# Reading a nanobody interface against a Bacteroidaceae isomerase

The target is a peptidyl-prolyl cis-trans isomerase from Bacteroidaceae, and the binder is a 116-residue nanobody. Every structure and outcome here is a computed estimate, with no measurement behind it.

Target sequence: MSKKIYLFSLVLLTLAFVSCSETEEVGKYDNWRARNEAYIDSLANVYATASGRGGLERIEMLTAPGNYIYYKVMPSMTDHVVKAGSPKYTDYVKVYYKGTNILGEYFDGNFKGDNPVVNEENPSEGDSPTTIFQVSGVITGWGEVLQRMEVGDRWKVYIPWEYAYGSSGTTGILGYSALVFDITLLDFATTEAELK

Starting nanobody: QVQLQESGGGLVQAGGSLRLSCVASGRIDSNFHMVWFRQAPGKERKFVAAIKIAYTDYAESVKGRFTISRDNAKNTVHLQMNSLKPEDTAVYYCHSIDYLQGLDYWGKGTQVTVSS

Co-folded model of the target and the binder:
């Protein structure tokens, strides 16, 4: 009985639409692996050849030398830097973030729209919610990126599928998906309690 | 670590209502998506509704009839199902996912049967 094969296919179909409309567009995910790899390759090409690089920067992965994660520096909504340096592998971070696939389809985040809401002068007016993660507990591409960020940085990060959910994907994310994240590093500490 | 337990399923006449609940044992914070899926007999499992923070999504087939809600203090998510149709007959599964930490959990499901 091939129920596992059908269940796997069912999960992929149903989860592709968790965070967006249930669209049945023909060809929307055709050649998905090739398109996701080409998306990342185009960034590498811009970095290597374009005058001024279009503001594109990169980090070299510590866990995969010769491989890179590309990013752009975004305008930060928090100008008050309270801590120098970058998170370590075992640290906890506090962030704003929003993630999409290469088509811009939202799958995860803690703010809507183009920017988180930050009200440093009037706390009673509320802010977008924040999220605490341990660096060692997140997907590989995030771990690499967080360890190179400083408090106050806001990066738009382009994570290859190998450093995200790989060939298998997960709920709402097809296998071979490159992910695009908008990440603001608000704080980090050695313990989760220090960030609450 | 986290276990999900659905309740509130049963037999109901078309046009009726049911309220499903899913209780999490263990830590579920606001960063988890809480999701309902359903699987009709002989069919593939399909998305129904999701909630994270204040953000909700619904399958087109249930918009206006179903409402998802969440009580983080009780580690519970609810699915209020109104104006039920025979086509809503399925096993309803609770699913919880934290994308960045690669954590996902599934409940065992609860049967909903809508008689004509």
């Amino acid at each position: 009985m091939s129920k596992k094969i059908y269940l796997f296919s069912l999960v992929l179909l149903t989860l592709a639409f968790v965070s967006c409309s249930e669209t049945e567009e023909v060809g929307k995910y055709d050649n998905w692996r090739a398109r996701n790899e080409a998306y990342i390759d185009s960034l590498a090409n811009v970095y290597a050849t374009a005058s001024g690089r279009g503001g594109l920067e990169r980090i070299e992965m510590l866990t995969a030398p010769g491989n890179y994660i590309y990013y752009k520096v975004m305008p930060s909504m928090t100008d008050h830097v309270v801590k120098a340096g970058s998170p370590k592998y075992t640290d906890y971070v506090k962030v704003y973030y929003k993630g999409t696939n290469i088509l811009g389809e939202y799958f995860d985040g803690n703010f809507k729209g183009d920017n988180p809401v930050v009200n440093e002068e009037n706390p009673s007016e509320g802010d977008s919610p924040t999220t605490i993660f341990q660096v060692s507990g997140v997907i590989t591409g995030w771990g690499e990126v967080l360890q190179r960020m400083e408090v106050g940085d806001r990066w738009k990060v382009y994570i290859p599928w190998e450093y995200a959910y790989g060939s298998s994907g997960t709920t709402g994310i097809l296998g071979y998906s490159a992910l695009v994240f908008d990440i603001t590093l608000l704080d980090f500490a050695t313990t989760e309690a220090e960030l609450k | 670590q986290v276990q999900l337990q659905e309740s509130g399923g049963g037999l109901v006449q078309a046009g009726g209502s049911l309220r499903l609940s899913c209780v999490a044992s263990g830590r579920i914070d606001s960063n988890f998506h809480m999701v309902w899926f359903r699987q009709a007999p002989g069919k593939e499992r399909k998305f129904v509704a999701a909630i994270k923070i204040a953000y909700t999504d619904y399958a087109e087939s249930v918009k206006g009839r179903f409402t998802i809600s969440r009580d983080n203090a009780k580690n519970t998510v609810h699915l209020q199902m109104n104006s039920l149709k025979p086509e809503d007959t399925a096993v309803y599964y609770c699913h919880s996912i934290d994308y960045l930490q690669g954590l996902d959990y599934w409940g065992k499901g609860t049967q909903v049967t809508v008689s004509s």

Numbering runs sequentially along each chain, without an antibody scheme. The nanobody sits with all three binding loops on the target. From CDR1, N31 and H33 reach the target's strands, while CDR2 meets the stretch from target D108 to K112. In CDR3, Y99 lies by target Y165, and L100 nestles among aromatic side chains.

Each candidate makes one substitution in the working design, the best so far, and is compared with it.

## CDR2 and the edge of the site

Problem: Binder K52 forms a salt bridge with target D108 and hydrogen bonds to Y97 and the G109 backbone. What does K52Q do?

Solution: The calculation strongly disfavors it. The nanobody shifts, and glutamine bonds only to the target's F107 backbone. A neutral amide probably cannot replace lysine's charge beside D108.

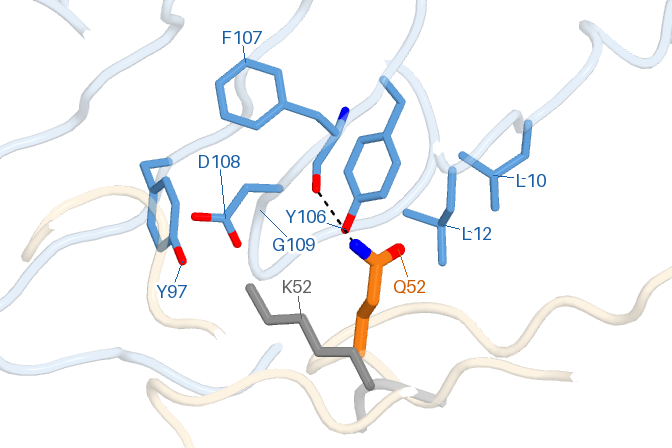
K52Q near target Y97, D108 and G109, with the old side chain gray, the new one orange and target residues blue. These views use one predicted model apiece and draw its polar contacts as dashes; the discussion ignores those that don't recur across predictions.

Problem: Binder Y55 rests against target K112. How does Y55N fare?

Solution: Predicted binding is greatly reduced. The pose moves, and asparagine merely grazes target Y106. It likely lacks the broad face that tyrosine offers to lysine's long chain.

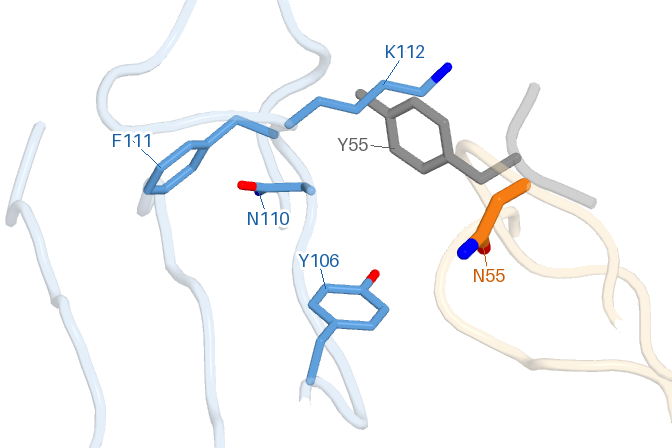
Y55N with target Y106 and K112.

Problem: What about Y55G, which removes the side chain lying on target K112 altogether?

Solution: This is a large predicted loss. Glycine makes no lasting contact, and in the altered pose binder K52 loses its salt bridge and hydrogen bonds. The ring may help position the whole loop.

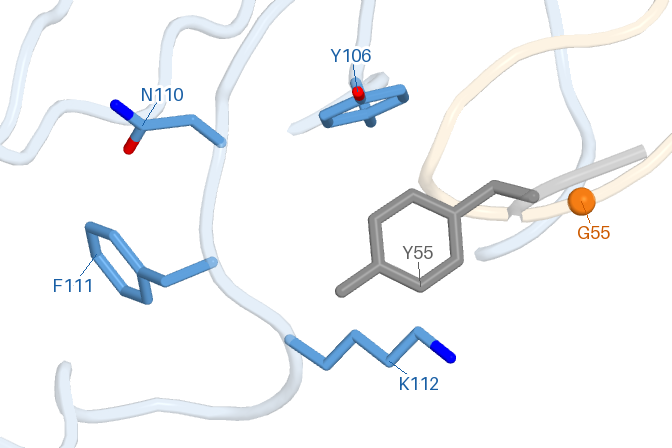
Y55G with target N110 and K112.

Problem: Y55R puts a long, positive side chain where the ring meets target K112. What follows?

Solution: The modelled interface deteriorates sharply. The binder moves, and arginine settles against target Y106 instead. Taken together, these substitutions suggest that the aromatic ring matters more than bulk or polarity alone.

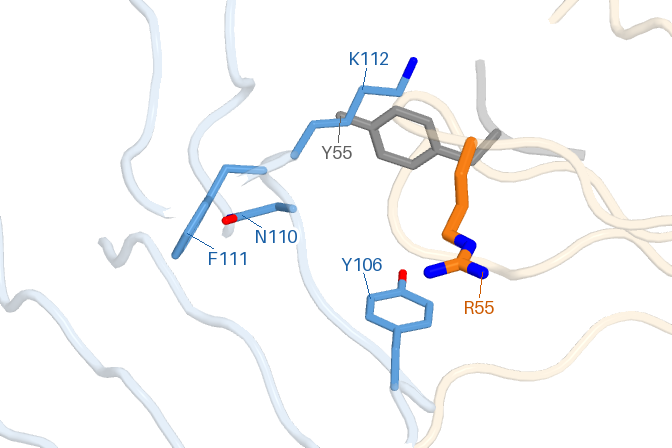
Y55R with target Y106 and K112.

## The CDR3 tyrosine

Problem: Binder Y99 contacts target F107, D108, Y165, T170, T171 and I173, and hydrogen bonds to Y165 and T171. How does Y99R compare?

Solution: It is predicted to be very harmful. No reliable pose emerges, so its contacts cannot be read. A flexible, charged chain plausibly suits this partly hydrophobic niche poorly.

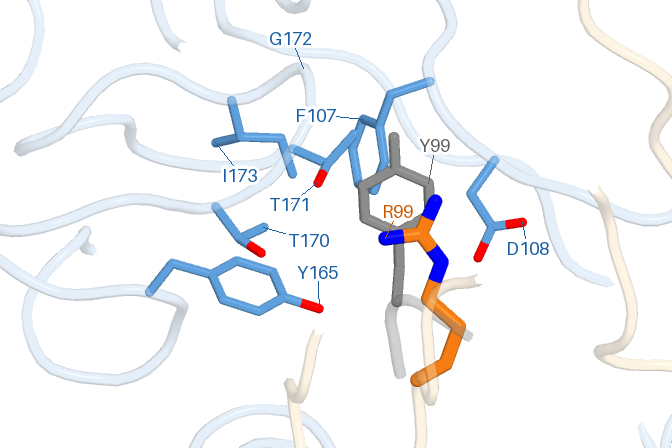
Y99R laid onto the earlier pose, with target F107, Y165 and I173.

## The far end of CDR2

Problem: Binder D57 has no steady contact with the target. What happens with D57G?

Solution: The predicted loss is large. Glycine makes no contact either, but the pose changes and binder Y55 leaves target K112. Direct contacts at 57 do not explain this; glycine may loosen the loop.

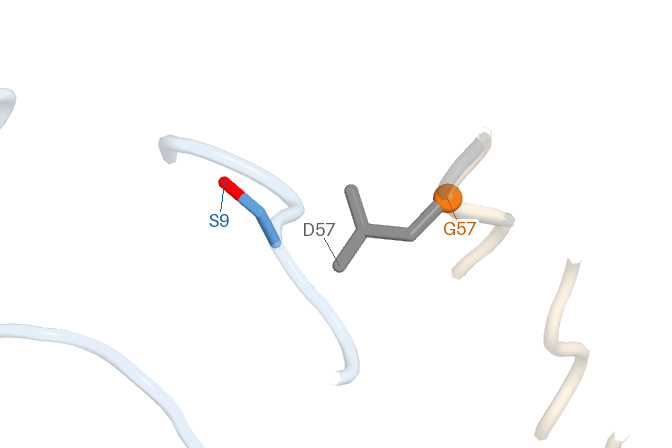
D57G near target S9, with the old binder laid onto the new pose.

Problem: Binder A59 also stays clear of the target. Does A59S make a difference?

Solution: Predicted binding is essentially unchanged, and alanine stays. Although the pose shifts, serine finds no steady partner, so its hydroxyl seems to add nothing.

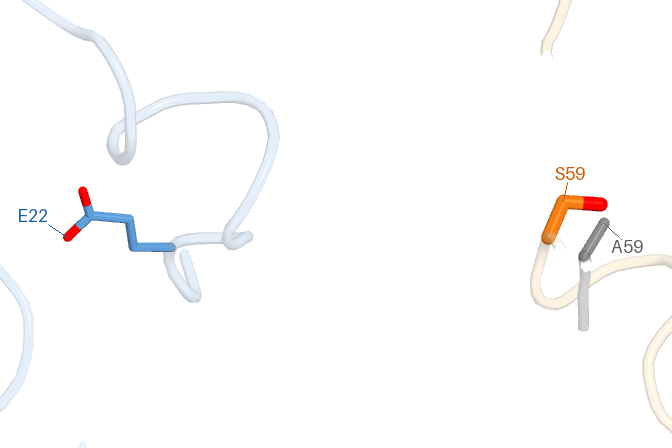
A59S with target E22.

## Along CDR3

Problem: Binder H95 leans on target T171 and hydrogen bonds to it. What is the effect of H95A?

Solution: The modelled interface becomes much worse. Alanine loses touch with the target, and as the nanobody moves, its Y99 stops packing against target Y165. Histidine probably braces this side of the loop.

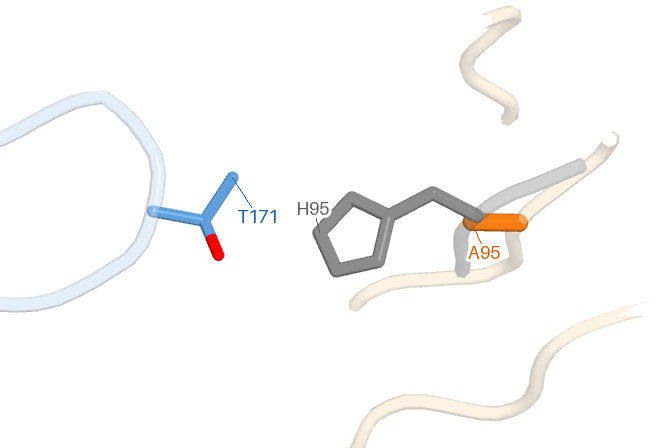
H95A with target T171.

Problem: Binder Q101 lies against target F133. How does Q101R do?

Solution: The calculation favors it, and Q101R joins the working design. Arginine keeps the F133 contact, while a shift lets the backbone of binder A54 hydrogen bond to target K112. Arginine's flat, positive tip can pair well with an aromatic ring, which may contribute.

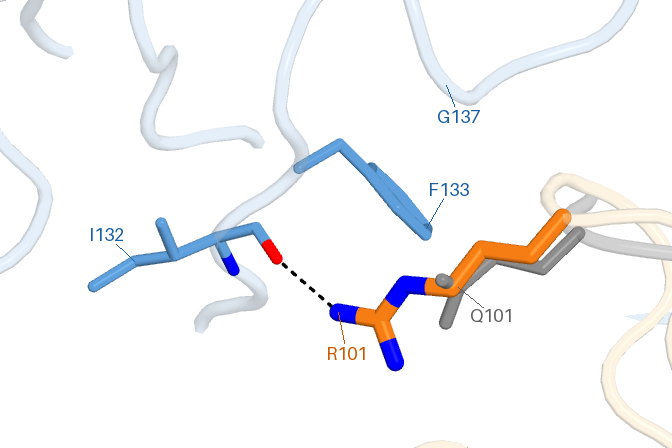
Q101R with target I132, F133 and G137.

Problem: Binder Y99 still sits among target F107, Y165 and I173. What does Y99K do there?

Solution: Predicted binding falls steeply. As with arginine, no dependable pose is found. Lysine offers neither the ring nor the hydroxyl that this niche appears to prefer.

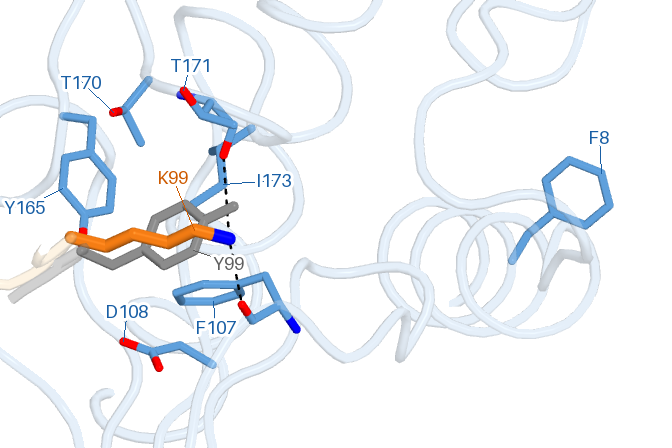
Y99K with target F107, Y165 and I173.

## Between CDR2 and CDR3

Problem: Binder Y58 makes no lasting target contact. What comes of Y58I?

Solution: It is predicted to be harmless but no improvement, so it is not kept. Isoleucine also stays off the target. Binder K52 loses its salt bridge and hydrogen bonds, however, so contacts alone do not explain the even result.

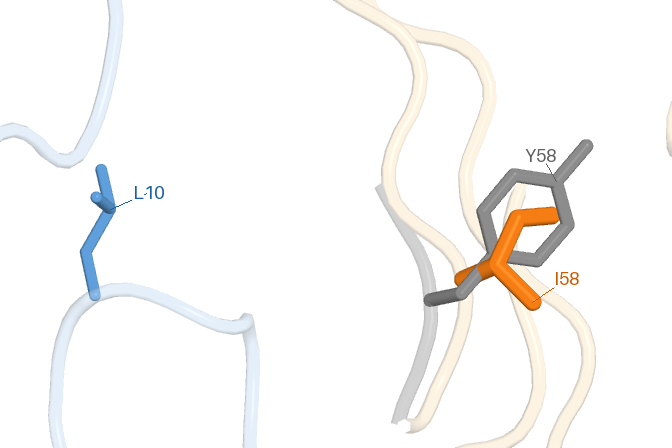
Y58I with target L10.

Problem: Y99I puts a branched hydrocarbon in place of the ring spanning target F107 to I173. How does it fare?

Solution: It is heavily disfavored by the calculation. In a shifted pose, isoleucine retains target F107, D108 and Y165 but loses T170, I173 and the hydrogen bond to the T171 backbone. Hydrophobicity without tyrosine's reach and hydroxyl seems insufficient.

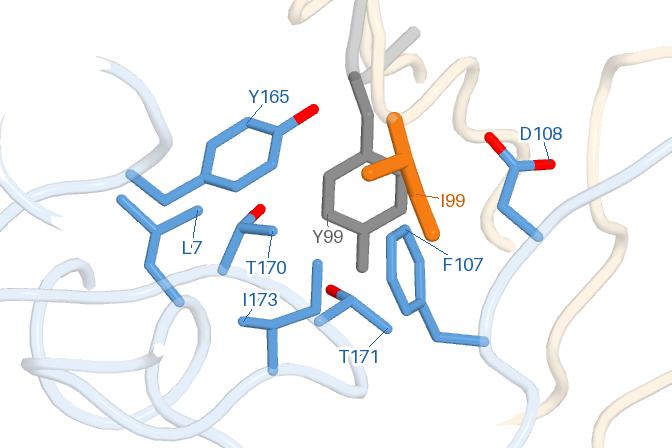
Y99I with target F107, Y165, T170 and I173.

Problem: In the working design, binder I53 touches target P129. What does I53F change?

Solution: The modelled interface improves, and I53F is carried forward alongside Q101R. Phenylalanine covers both target N110 and P129. The pose adjusts, and binder Y55 gains hydrogen bonds to the target's N110 and D127 backbones, though binder A54 loses its bond to K112. Aromatic rings stack well on proline, which may help seat CDR2.

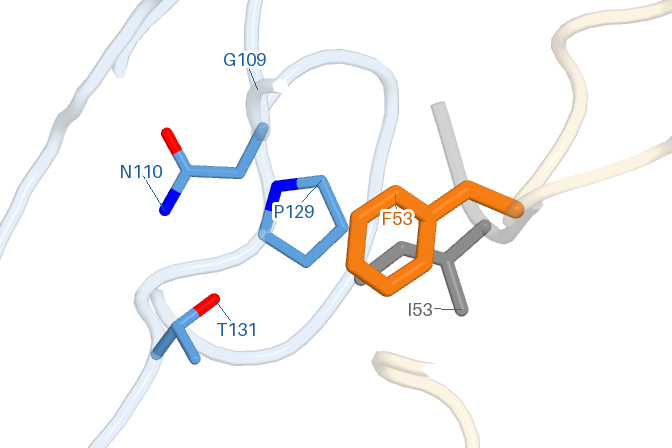
I53F with target N110 and P129.

## The aromatic pocket and its neighbor

Problem: Binder L100 sits among target Y97, F133, W142 and F181, its backbone bonded to that of I139. What about L100M?

Solution: Predicted binding stays about level, and leucine remains. Methionine keeps these contacts and adds target F107, but the pose shifts and binder N31 and K52 each lose a hydrogen bond. The pocket appears to accept either hydrophobic chain.

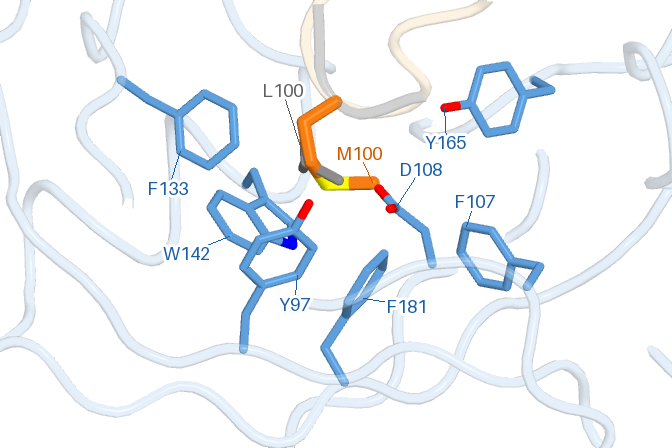
L100M with target Y97, F107, F133, W142 and F181.

Problem: Y99N swaps the ring between target F107 and I173 for a small amide. What is the result?

Solution: This is a clear predicted loss. Asparagine keeps target F107, D108 and the backbone hydrogen bond to Y165, but no longer reaches T170, T171 or I173. Again, spanning the niche seems to matter.

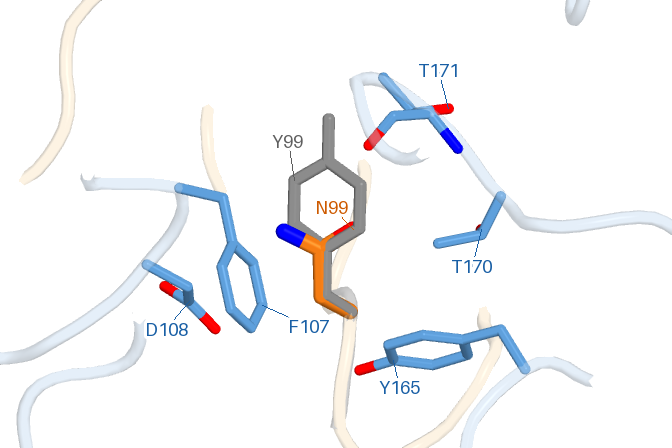
Y99N near target F107, D108 and Y165, with the old binder laid onto the new pose.

## Around the target's strands

Problem: Binder N31 hydrogen bonds to target Y97 and touches T131 and F133. How does N31F compare?

Solution: The modelled interface deteriorates badly. Phenylalanine finds no stable contact, the nanobody moves, and its K52 loses its polar partners. The ring cannot supply asparagine's hydrogen bond and may be too bulky here.

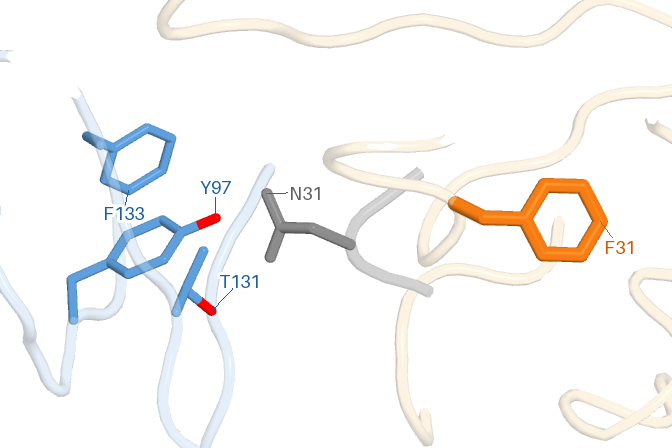
N31F with target Y97, T131 and F133.

Problem: What does K52N do to the lysine's links with target Y97, D108 and G109?

Solution: It is predicted to be severely harmful. Asparagine only brushes target Y106 and F107. The rearranged binder gains a salt bridge from its R27 to target E192, evidently without compensating. As with glutamine, lost charge and reach are the likely causes.

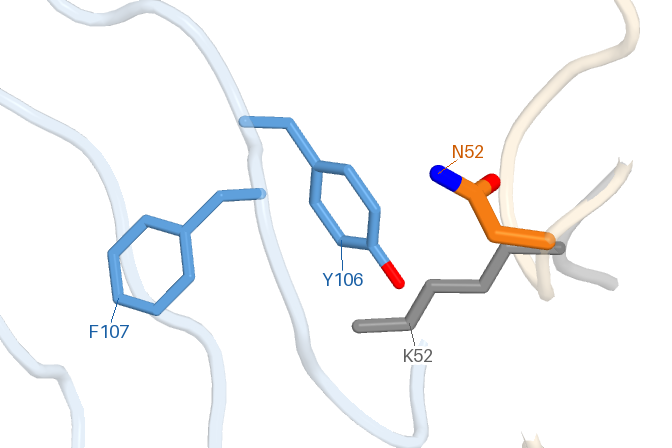
K52N near target Y106 and F107, with the old binder laid onto the new pose.

Problem: Binder D98 only skims target F133. What happens with D98W?

Solution: Predicted binding is reduced. Tryptophan does pack against F133, but the pose shifts and binder N31 loses both F133 and its bond to Y97, bonding to T131 instead. The large ring may crowd a surface already in use.

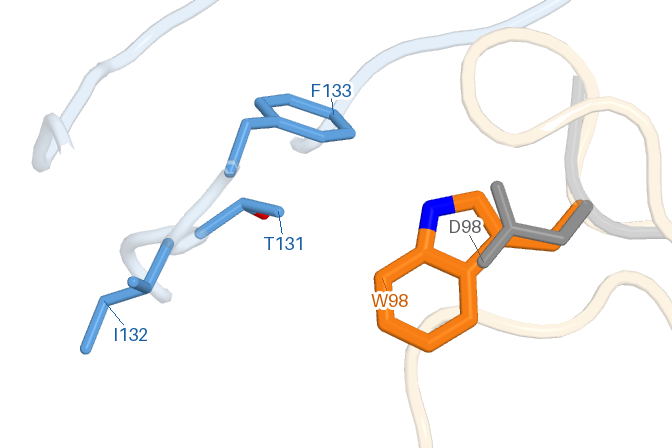
D98W near target T131, I132 and F133, with the old binder laid onto the new pose.

## What the target wants

The best design is I53F+Q101R. The calculation favors it strongly over the start and models its interface confidently.

Final nanobody: QVQLQESGGGLVQAGGSLRLSCVASGRIDSNFHMVWFRQAPGKERKFVAAIKFAYTDYAESVKGRFTISRDNAKNTVHLQMNSLKPEDTAVYYCHSIDYLRGLDYWGKGTQVTVSS

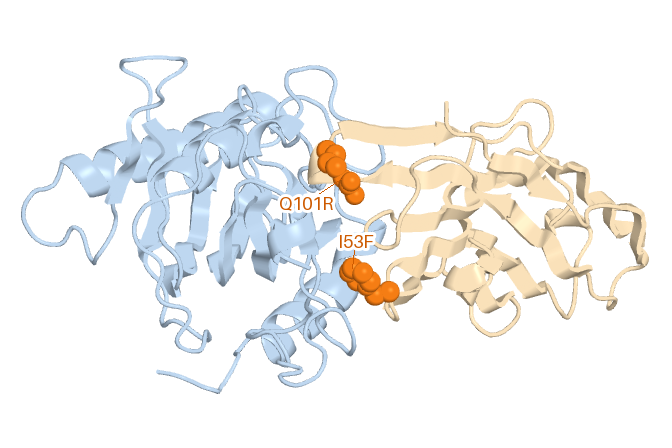
The final complex, with the target pale blue, the binder pale orange and the changed side chains as orange spheres.

In CDR3, the predictions favor tyrosine at binder position 99, spanning target F107 to I173 and bonding to the T171 backbone. They also favor histidine at 95 against T171, leucine or methionine at 100 in the aromatic pocket, and arginine at 101 on F133.

In CDR2, they favor lysine at 52 facing target D108, phenylalanine at 53 over P129, and tyrosine at 55 along N110 to K112. In CDR1, asparagine at 31 suits target Y97, while the untested H33 also bonds to D108.

The predictions argue against neutral amides at binder position 52, losing the ring at 55 or 99, alanine at 95, and bulky aromatics at 31 or 98. Away from the contacts, the substitutions tried at 58 and 59 appear tolerated, but glycine at 57 is best avoided.